# An antibody Fv against SecA, replacement by replacement

The starting design is an antibody Fv modelled against the preprotein translocase subunit SecA from Rummeliibacillus, of which the target sequence may be a single domain. All structures and outcomes here are computed predictions, judged at the interface, and none is measured.

Target sequence: MYTVHFLDGKDIVLSQLLRQLPKVGDDLRIKGRKGKVLEIIYNNEKSVNVNVHFEEKKKAPVVAVQFGKKKK

Starting design: VH: QVQLVQSGAEVKKPGASVKVSCKASGYTFTDSQINWMRQAPGQGLEWMGWINVLVGISTYADKFQGRVTFTLDTSISTAYMELSRLRSDDTAVYYCARIPLIIVPSGYEIDIWGQGTLVTVSS VL: DVVMTQSPLSLPVTLGQPASISCRSSQSLVSIDGKSRLHWYLQKPGQSPQLLIYLASNRASGVPDRFSGSGSGTDFTLKISRVEAEDVGVYYCMQRLTLKLTFGQGTKLEIK

Predicted complex (target, then binder):
Amino acid sequence: MYTVHFLDGKDIVLSQLLRQLPKVGDDLRIKGRKGKVLEIIYNNEKSVNVNVHFEEKKKAPVVAVQFGKKKK
Amino acid sequence: QVQLVQSGAEVKKPGASVKVSCKASGYTFTDSQINWMRQAPGQGLEWMGWINVLVGISTYADKFQGRVTFTLDTSISTAYMELSRLRSDDTAVYYCARIPLIIVPSGYEIDIWGQGTLVTVSS
Amino acid sequence: DVVMTQSPLSLPVTLGQPASISCRSSQSLVSIDGKSRLHWYLQKPGQSPQLLIYLASNRASGVPDRFSGSGSGTDFTLKISRVEAEDVGVYYCMQRLTLKLTFGQGTKLEIK
Repeated sequence: MYTVHFLDGKDIVLSQLLRQLPKVGDDLRIKGRKGKVLEIIYNNEKSVNVNVHFEEKKKAPVVAVQFGKKKK
Repeated sequence: QVQLVQSGAEVKKPGASVKVSCKASGYTFTDSQINWMRQAPGQGLEWMGWINVLVGISTYADKFQGRVTFTLDTSISTAYMELSRLRSDDTAVYYCARIPLIIVPSGYEIDIWGQGTLVTVSS
Repeated sequence: DVVMTQSPLSLPVTLGQPASISCRSSQSLVSIDGKSRLHWYLQKPGQSPQLLIYLASNRASGVPDRFSGSGSGTDFTLKISRVEAEDVGVYYCMQRLTLKLTFGQGTKLEIK
């Protein structure tokens, strides 16, 4: 069993106890965000940090701000 | 032998672009990410960003966002850094360096650097 | 972004004497396992940087035991117990708590 910490930059977004480690390049979804495993760092024989690249979600405009296509 | 060999020195005019190559040998290129640094004459090391060789995802330091692009040719184990709209203060030695995608307790993060590529920007 | 600050920036040393270089980060570099993700590099004149110390205190392969690293969190020290001529160069601390790297400004060690 491994303690696995999934990271978005400096932030832990999920920690789990897993029988198998994720692999670099694996696709995953954490709290509705699609991500891809970038790097695996062994803290010790039973604990790893997994750096994940999460896809950016486009937000609905809060005010008159648009996302996706910026005005010049 | 594990090494990164960079392309030769370049002289450019302001407004031009430069593309520096970094050829890996002695290890599986796709097991790594390539980080790019630069060092202006008499100055310290400055990180420009990285590219993950396995998945092709890049991150650029804020200072270089919009001017730098990292690309790969995995068929020849080579990473490229292209810096556009050159200015005289872009004169520097540019380095590539490897970080493994799986870091074990006995492994190093950045332990292999290219020899550096001098880029001189002058009118 | 994490800011790394070294002192001194210039360090003239008499051969055979000790040397000490300080590195401070703007935020804690402690990972979940309690280790600080802080590394030291030496750039000898005309050469690419070389790893000296990793994870604050571990000597890289081939590094003489006169080099030692210490500290945790935000304050780190590199010590050379007896400076030799081959130790001349610029010393950099570097953090990689995340995938982004930050270098200190460098400390130029010279024999006076």

Numbering is sequential along each chain, and antibody residues are marked heavy or light.

The Fv sits mainly on the target's strands. In CDR-H3, heavy L101 and I103 pair backbone to backbone with the stretch holding target I40 and Y42. In CDR-H2, heavy W50 and I57 lie against target L38, and heavy N52 hydrogen bonds to its backbone. Light R96 forms a salt bridge with target E39, light S31 hydrogen bonds to target N49, and light I32 rests on target H5 and I12.

## 1. Heavy N52->E and heavy I102->V

Q: What follows from heavy N52->E in CDR-H2 with heavy I102->V in CDR-H3?

A: The design underperforms badly in silico, so the start remains the parent sequence, the one on which replacements are made. Heavy N52 originally bonds to the backbone of target L38, and heavy I102 leans on target Y42. The new complex cannot be placed reliably, so its contacts are unknown. Glutamate is longer than asparagine and lacks its hydrogen bond donor, which may matter, but the replacements cannot be judged separately.

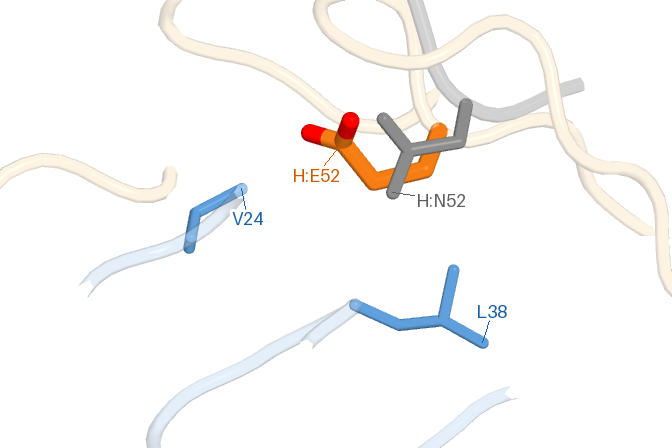
Heavy N52->E, with the old side chain in gray, the new one in orange, and target V24 and L38 in blue. In every panel, a dashed line is a polar contact in that particular model; the text counts only contacts that most of the models share.

## 2. Heavy L101->W and light S31->T

Q: How does heavy L101->W in CDR-H3 fare with light S31->T in CDR-L1?

A: Predicted binding is weaker, and neither is kept. In the parent sequence, heavy L101 touches target V24 and bonds through its backbone to target I40, while light S31 bonds to target N49. Extra bulk could crowd either site, but the new model is too uncertain to show this.

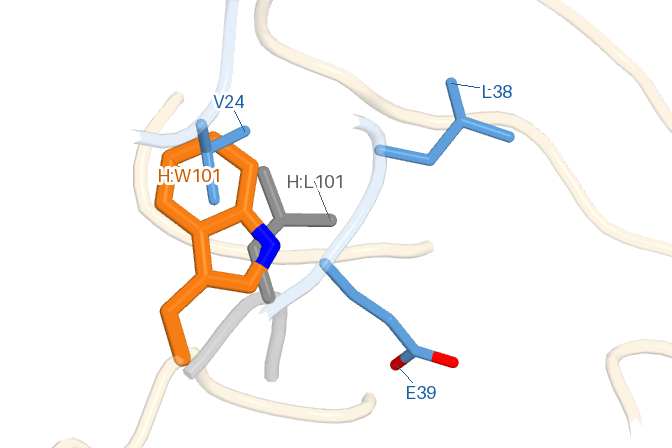
Heavy L101->W beside target V24, L38 and E39.

## 3. Heavy S58->T and light I32->N

Q: What about heavy S58->T in CDR-H2 with light I32->N in CDR-L1?

A: This design is far superior by the score and becomes the parent sequence. Light N32 gives up target H5, stays against target I12 and adds a hydrogen bond to target N49. An amide plausibly suits this partly polar patch. Heavy position 58 has no lasting target contact before or after, though this design alone cannot rule out its contribution.

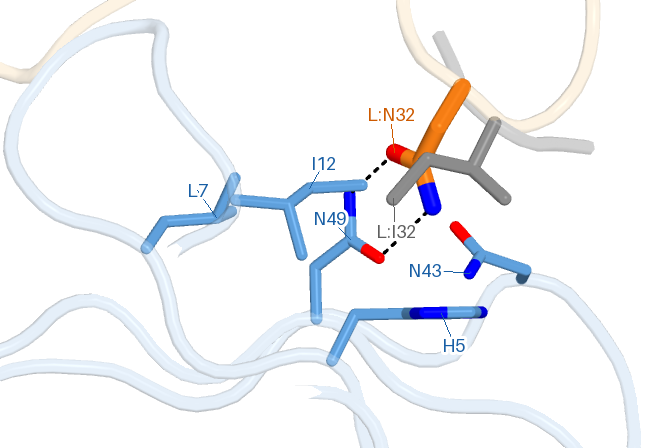
Light I32->N among target H5, I12 and N49.

## 4. Heavy V53->A

Q: What does heavy V53->A do in CDR-H2?

A: Predicted binding is essentially unchanged, and valine stays. Neither side chain holds a contact with the target, which probably explains why trimming it matters little.

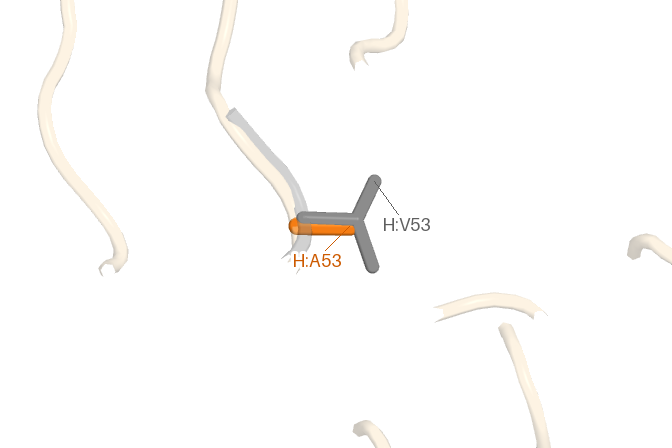
Heavy V53->A, with no target residue near enough to draw.

## 5. Heavy V104->T and light N32->I

Q: What happens when heavy V104->T in CDR-H3 accompanies light N32->I?

A: Predicted binding is much weaker, and the parent sequence stands. Isoleucine at light 32 again lies against target H5 and I12, but cannot hydrogen bond to target N49. Heavy 104 only grazes target Y42 in either form. The lost bond is a possible cause, although the pair leaves this open.

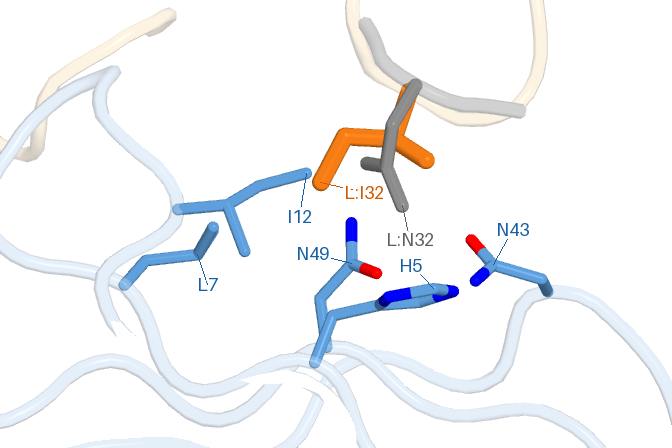
Light N32->I near target H5, I12 and N49.

## 6. Heavy V104->T

Q: How does heavy V104->T fare alone?

A: It outperforms the parent sequence in silico and is carried forward. Threonine resembles valine in shape but carries a hydroxyl. Both merely brush target Y42, so the contacts do not explain the gain. The result does trace the loss in design 5 to light N32->I.

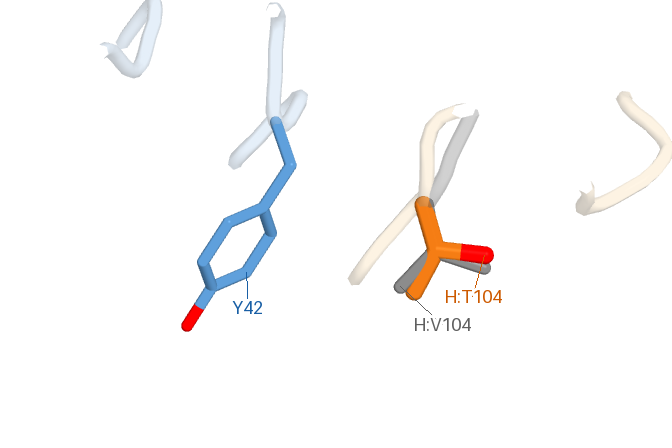
Heavy V104->T next to target Y42.

## 7. Heavy N52->Y

Q: What is the effect of heavy N52->Y?

A: The design is far inferior by the score, so asparagine stays. Tyrosine lies against target L38 and hydrogen bonds to target E39, but the bond to the L38 backbone disappears. Heavy W50 also loses target L38, heavy I103 loses target E39, and light T98 loses target G9. The large ring seems to disturb the wider fit by more than its new contacts repay.

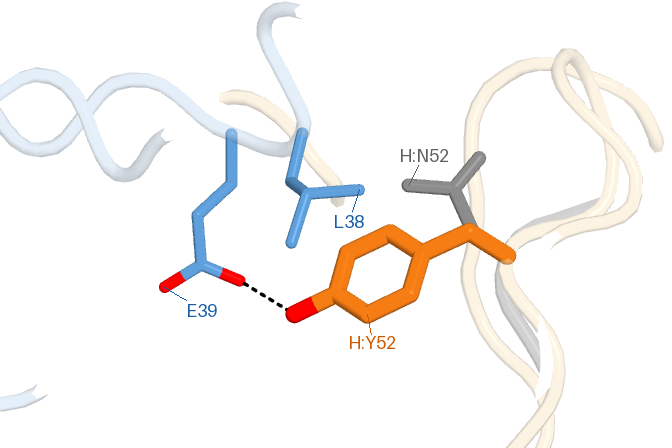
Heavy N52->Y with target L38 and E39.

## 8. Heavy Q33->S and heavy I110->L

Q: What comes of heavy Q33->S in CDR-H1 with heavy I110->L in CDR-H3?

A: Predicted binding is stronger, and both enter the parent sequence. The shorter serine drops the hydrogen bond from heavy Q33 to target E39, while heavy 110 has no persistent target contact either way. Light L99, meanwhile, gains contact with target L38 and E39. The smaller side chain may let the light chain settle closer, but neither replacement can be credited alone.

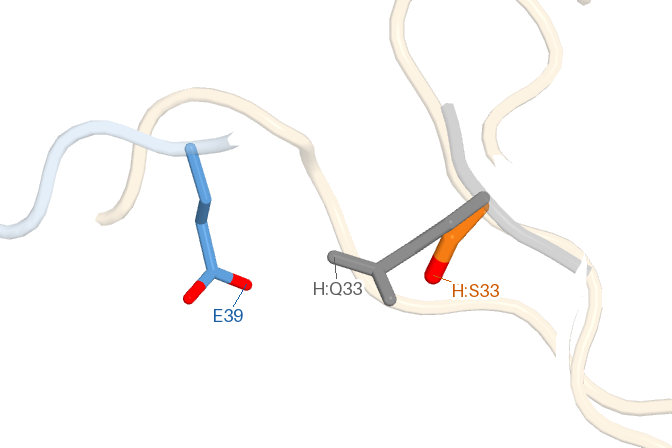
Heavy Q33->S and target E39.

## 9. Light S31->N

Q: How does the design respond to light S31->N?

A: It ties with the parent sequence by the score, and serine stays. Asparagine keeps the hydrogen bond to target N49 and also bonds to target N43, while heavy I103 loses touch with target E39. These changes may cancel.

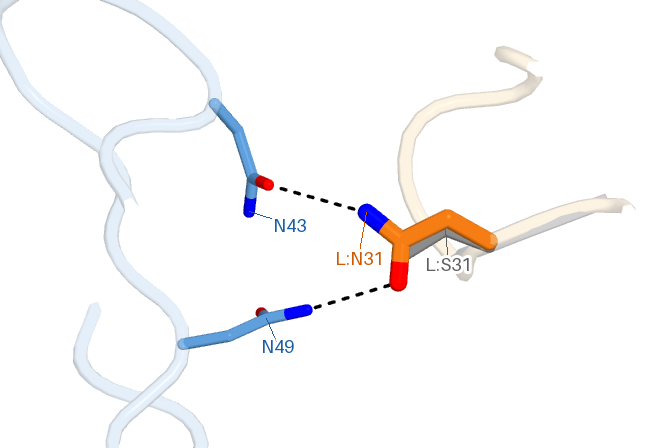
Light S31->N beside target N43 and N49.

## 10. Heavy I57->N

Q: What does heavy I57->N do in CDR-H2?

A: It performs about equally in silico and is not kept. Isoleucine touches target L38 and H53, whereas asparagine reaches only L38. Heavy V55 now meets target L38 too, perhaps making up the difference.

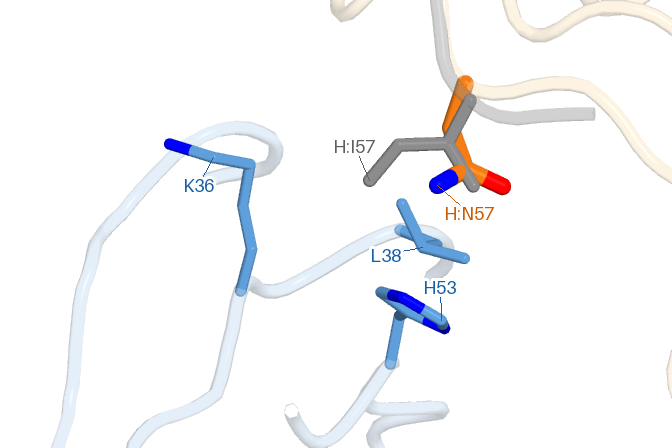
Heavy I57->N near target K36, L38 and H53.

## 11. Heavy I57->H

Q: And heavy I57->H at the same position?

A: Predicted binding holds level, so isoleucine remains. The histidine ring covers target L38 and H53 as isoleucine does. This position appears to accept varied chemistry that still reaches target L38.

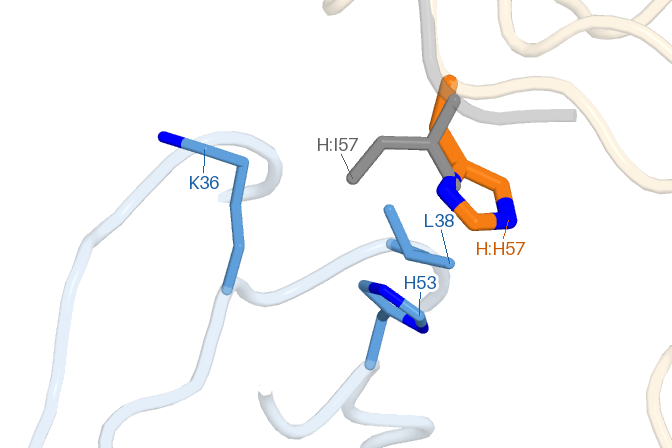
Heavy I57->H near target K36, L38 and H53.

## 12. Heavy I102->V and light N32->I

Q: What results from pairing heavy I102->V with light N32->I?

A: The design roughly matches the parent sequence by the score and is not adopted. Valine preserves the contact with target Y42. Light I32 loses the bond to target N49 but touches target L7 as well as H5 and I12. That broader nonpolar contact, the valine or the changed parent sequence may offset the penalty seen in design 5. The advantage of light N32 evidently depends on context.

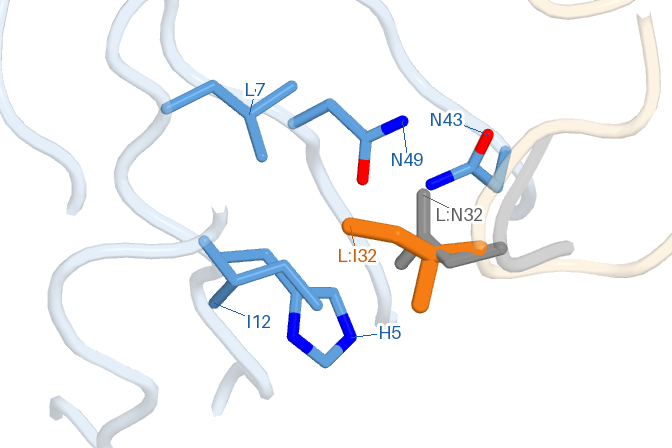
Light N32->I among target H5, L7, I12 and N49.

## 13. Heavy L101->Y and light S31->A

Q: How do heavy L101->Y and light S31->A fare together?

A: They underperform in silico and are dropped. Tyrosine retains leucine's contact with target V24 and the backbone bond to target I40. Alanine, lacking a hydroxyl, loses the bond to target N49. Heavy I57 also parts from target L38, and light R37 from target I41. The missing bond, a shift caused by the ring, or both could be responsible.

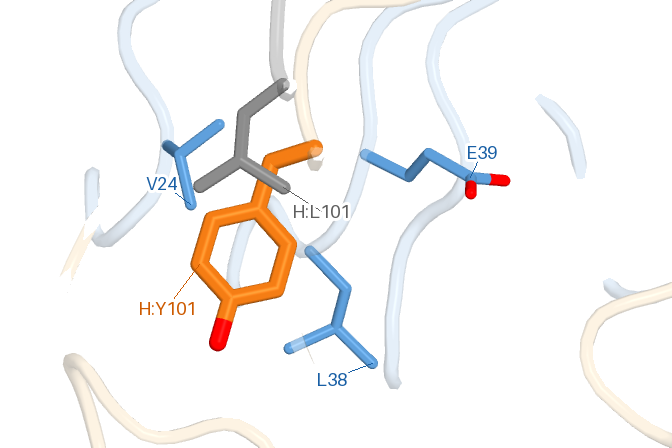
Heavy L101->Y with target V24, L38 and E39.

## 14. Light R37->Y

Q: What is the effect of light R37->Y in CDR-L1?

A: The design is inferior by the score, and arginine stays. Arginine lies against target I41, whereas tyrosine only skims target I41 and N43, and light L99 loses target L38. A long, flexible side chain probably follows this surface better than a rigid ring.

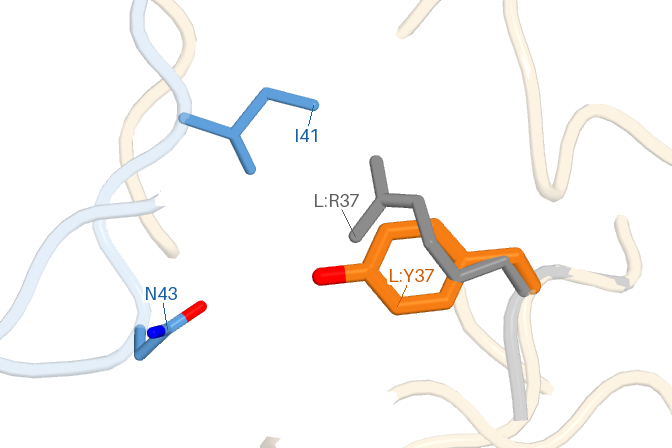
Light R37->Y beside target I41 and N43.

## 15. Heavy P105->L

Q: What happens with heavy P105->L in CDR-H3?

A: Predicted binding hardly moves, and proline is retained. Proline touches target Y42, and leucine extends that contact to target N43 and N44. These polar residues may offer a nonpolar side chain little reward.

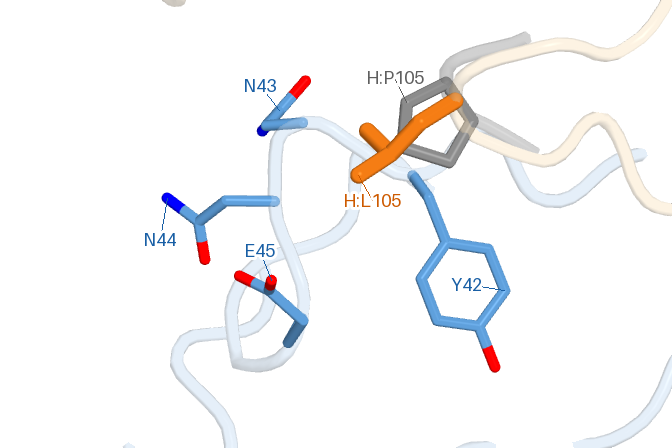
Heavy P105->L along target Y42, N43 and N44.

## 16. Heavy L101->Y and light L99->K

Q: What follows from heavy L101->Y with light L99->K in CDR-L3?

A: The design underperforms by a wide margin in silico, and neither is kept. Heavy Y101 maintains its contacts with target V24 and I40 and adds target E39. Light K99 abandons leucine's place on target L38, E39 and N51 for target D8 and G9, forming a salt bridge with D8. Heavy I103 loses target E39, and light T98 loses target G9. The salt bridge may be a poor trade for leucine's fit, though the tyrosine could share the blame.

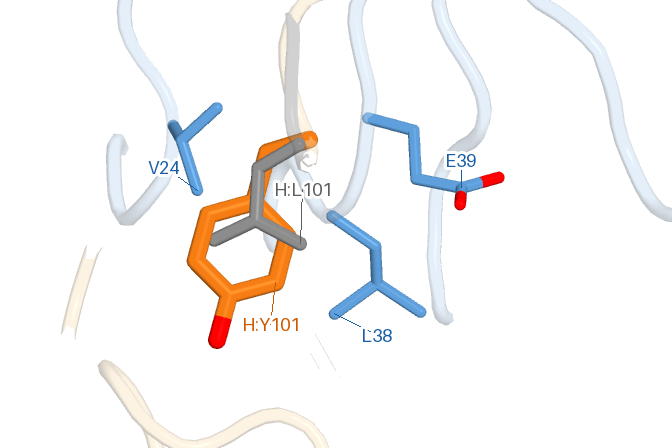
Heavy L101->Y beside target V24, L38 and E39.

## The resulting design

Design 8 is the best overall, with far stronger predicted binding than the start and a confidently modelled interface. It carries heavy Q33->S, S58->T, V104->T and I110->L, plus light I32->N.

Final design: VH: QVQLVQSGAEVKKPGASVKVSCKASGYTFTDSSINWMRQAPGQGLEWMGWINVLVGITTYADKFQGRVTFTLDTSISTAYMELSRLRSDDTAVYYCARIPLIITPSGYELDIWGQGTLVTVSS VL: DVVMTQSPLSLPVTLGQPASISCRSSQSLVSNDGKSRLHWYLQKPGQSPQLLIYLASNRASGVPDRFSGSGSGTDFTLKISRVEAEDVGVYYCMQRLTLKLTFGQGTKLEIK

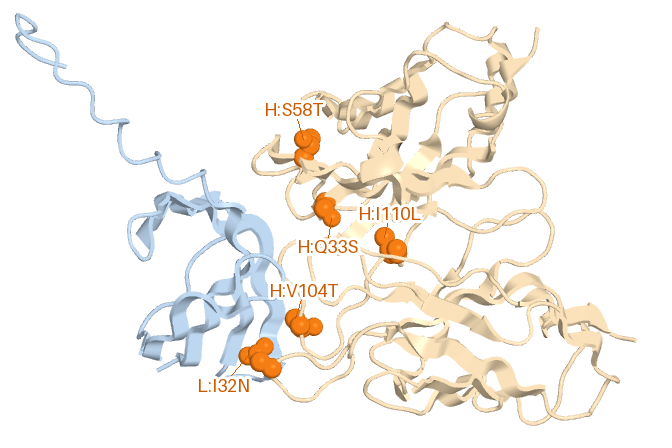
The whole complex, with the target in pale blue, the Fv in pale orange and the replaced side chains as orange spheres.

## What this target wants from a binder

The predictions favor a CDR-H3 that pairs its backbone with target I40 and Y42, using aliphatic side chains at heavy 101 to 103 to cover target V24, I41 and Y42. Around target L38 and E39, they favor a small amide at heavy 52, nonpolar cover from heavy W50 and light L99, and the positive charge of light R96. In CDR-L1, small hydrogen bonding residues at light 31 and 32 suit target N49, with the benefit at 32 depending on context, and flexible light R37 suits target I41. Threonine is preferred to valine at heavy 104, and heavy S33 and L110 help as a pair.

Heavy 53, 57 and 105 tolerate the replacements tried, without gain. The predictions argue against tyrosine at heavy 52 or light 37. Glutamate at heavy 52, aromatic rings at heavy 101 and lysine at light 99 also look unfavorable, though each appears only alongside another replacement. A new hydrogen bond or salt bridge brings no predicted gain here when established contacts are lost elsewhere.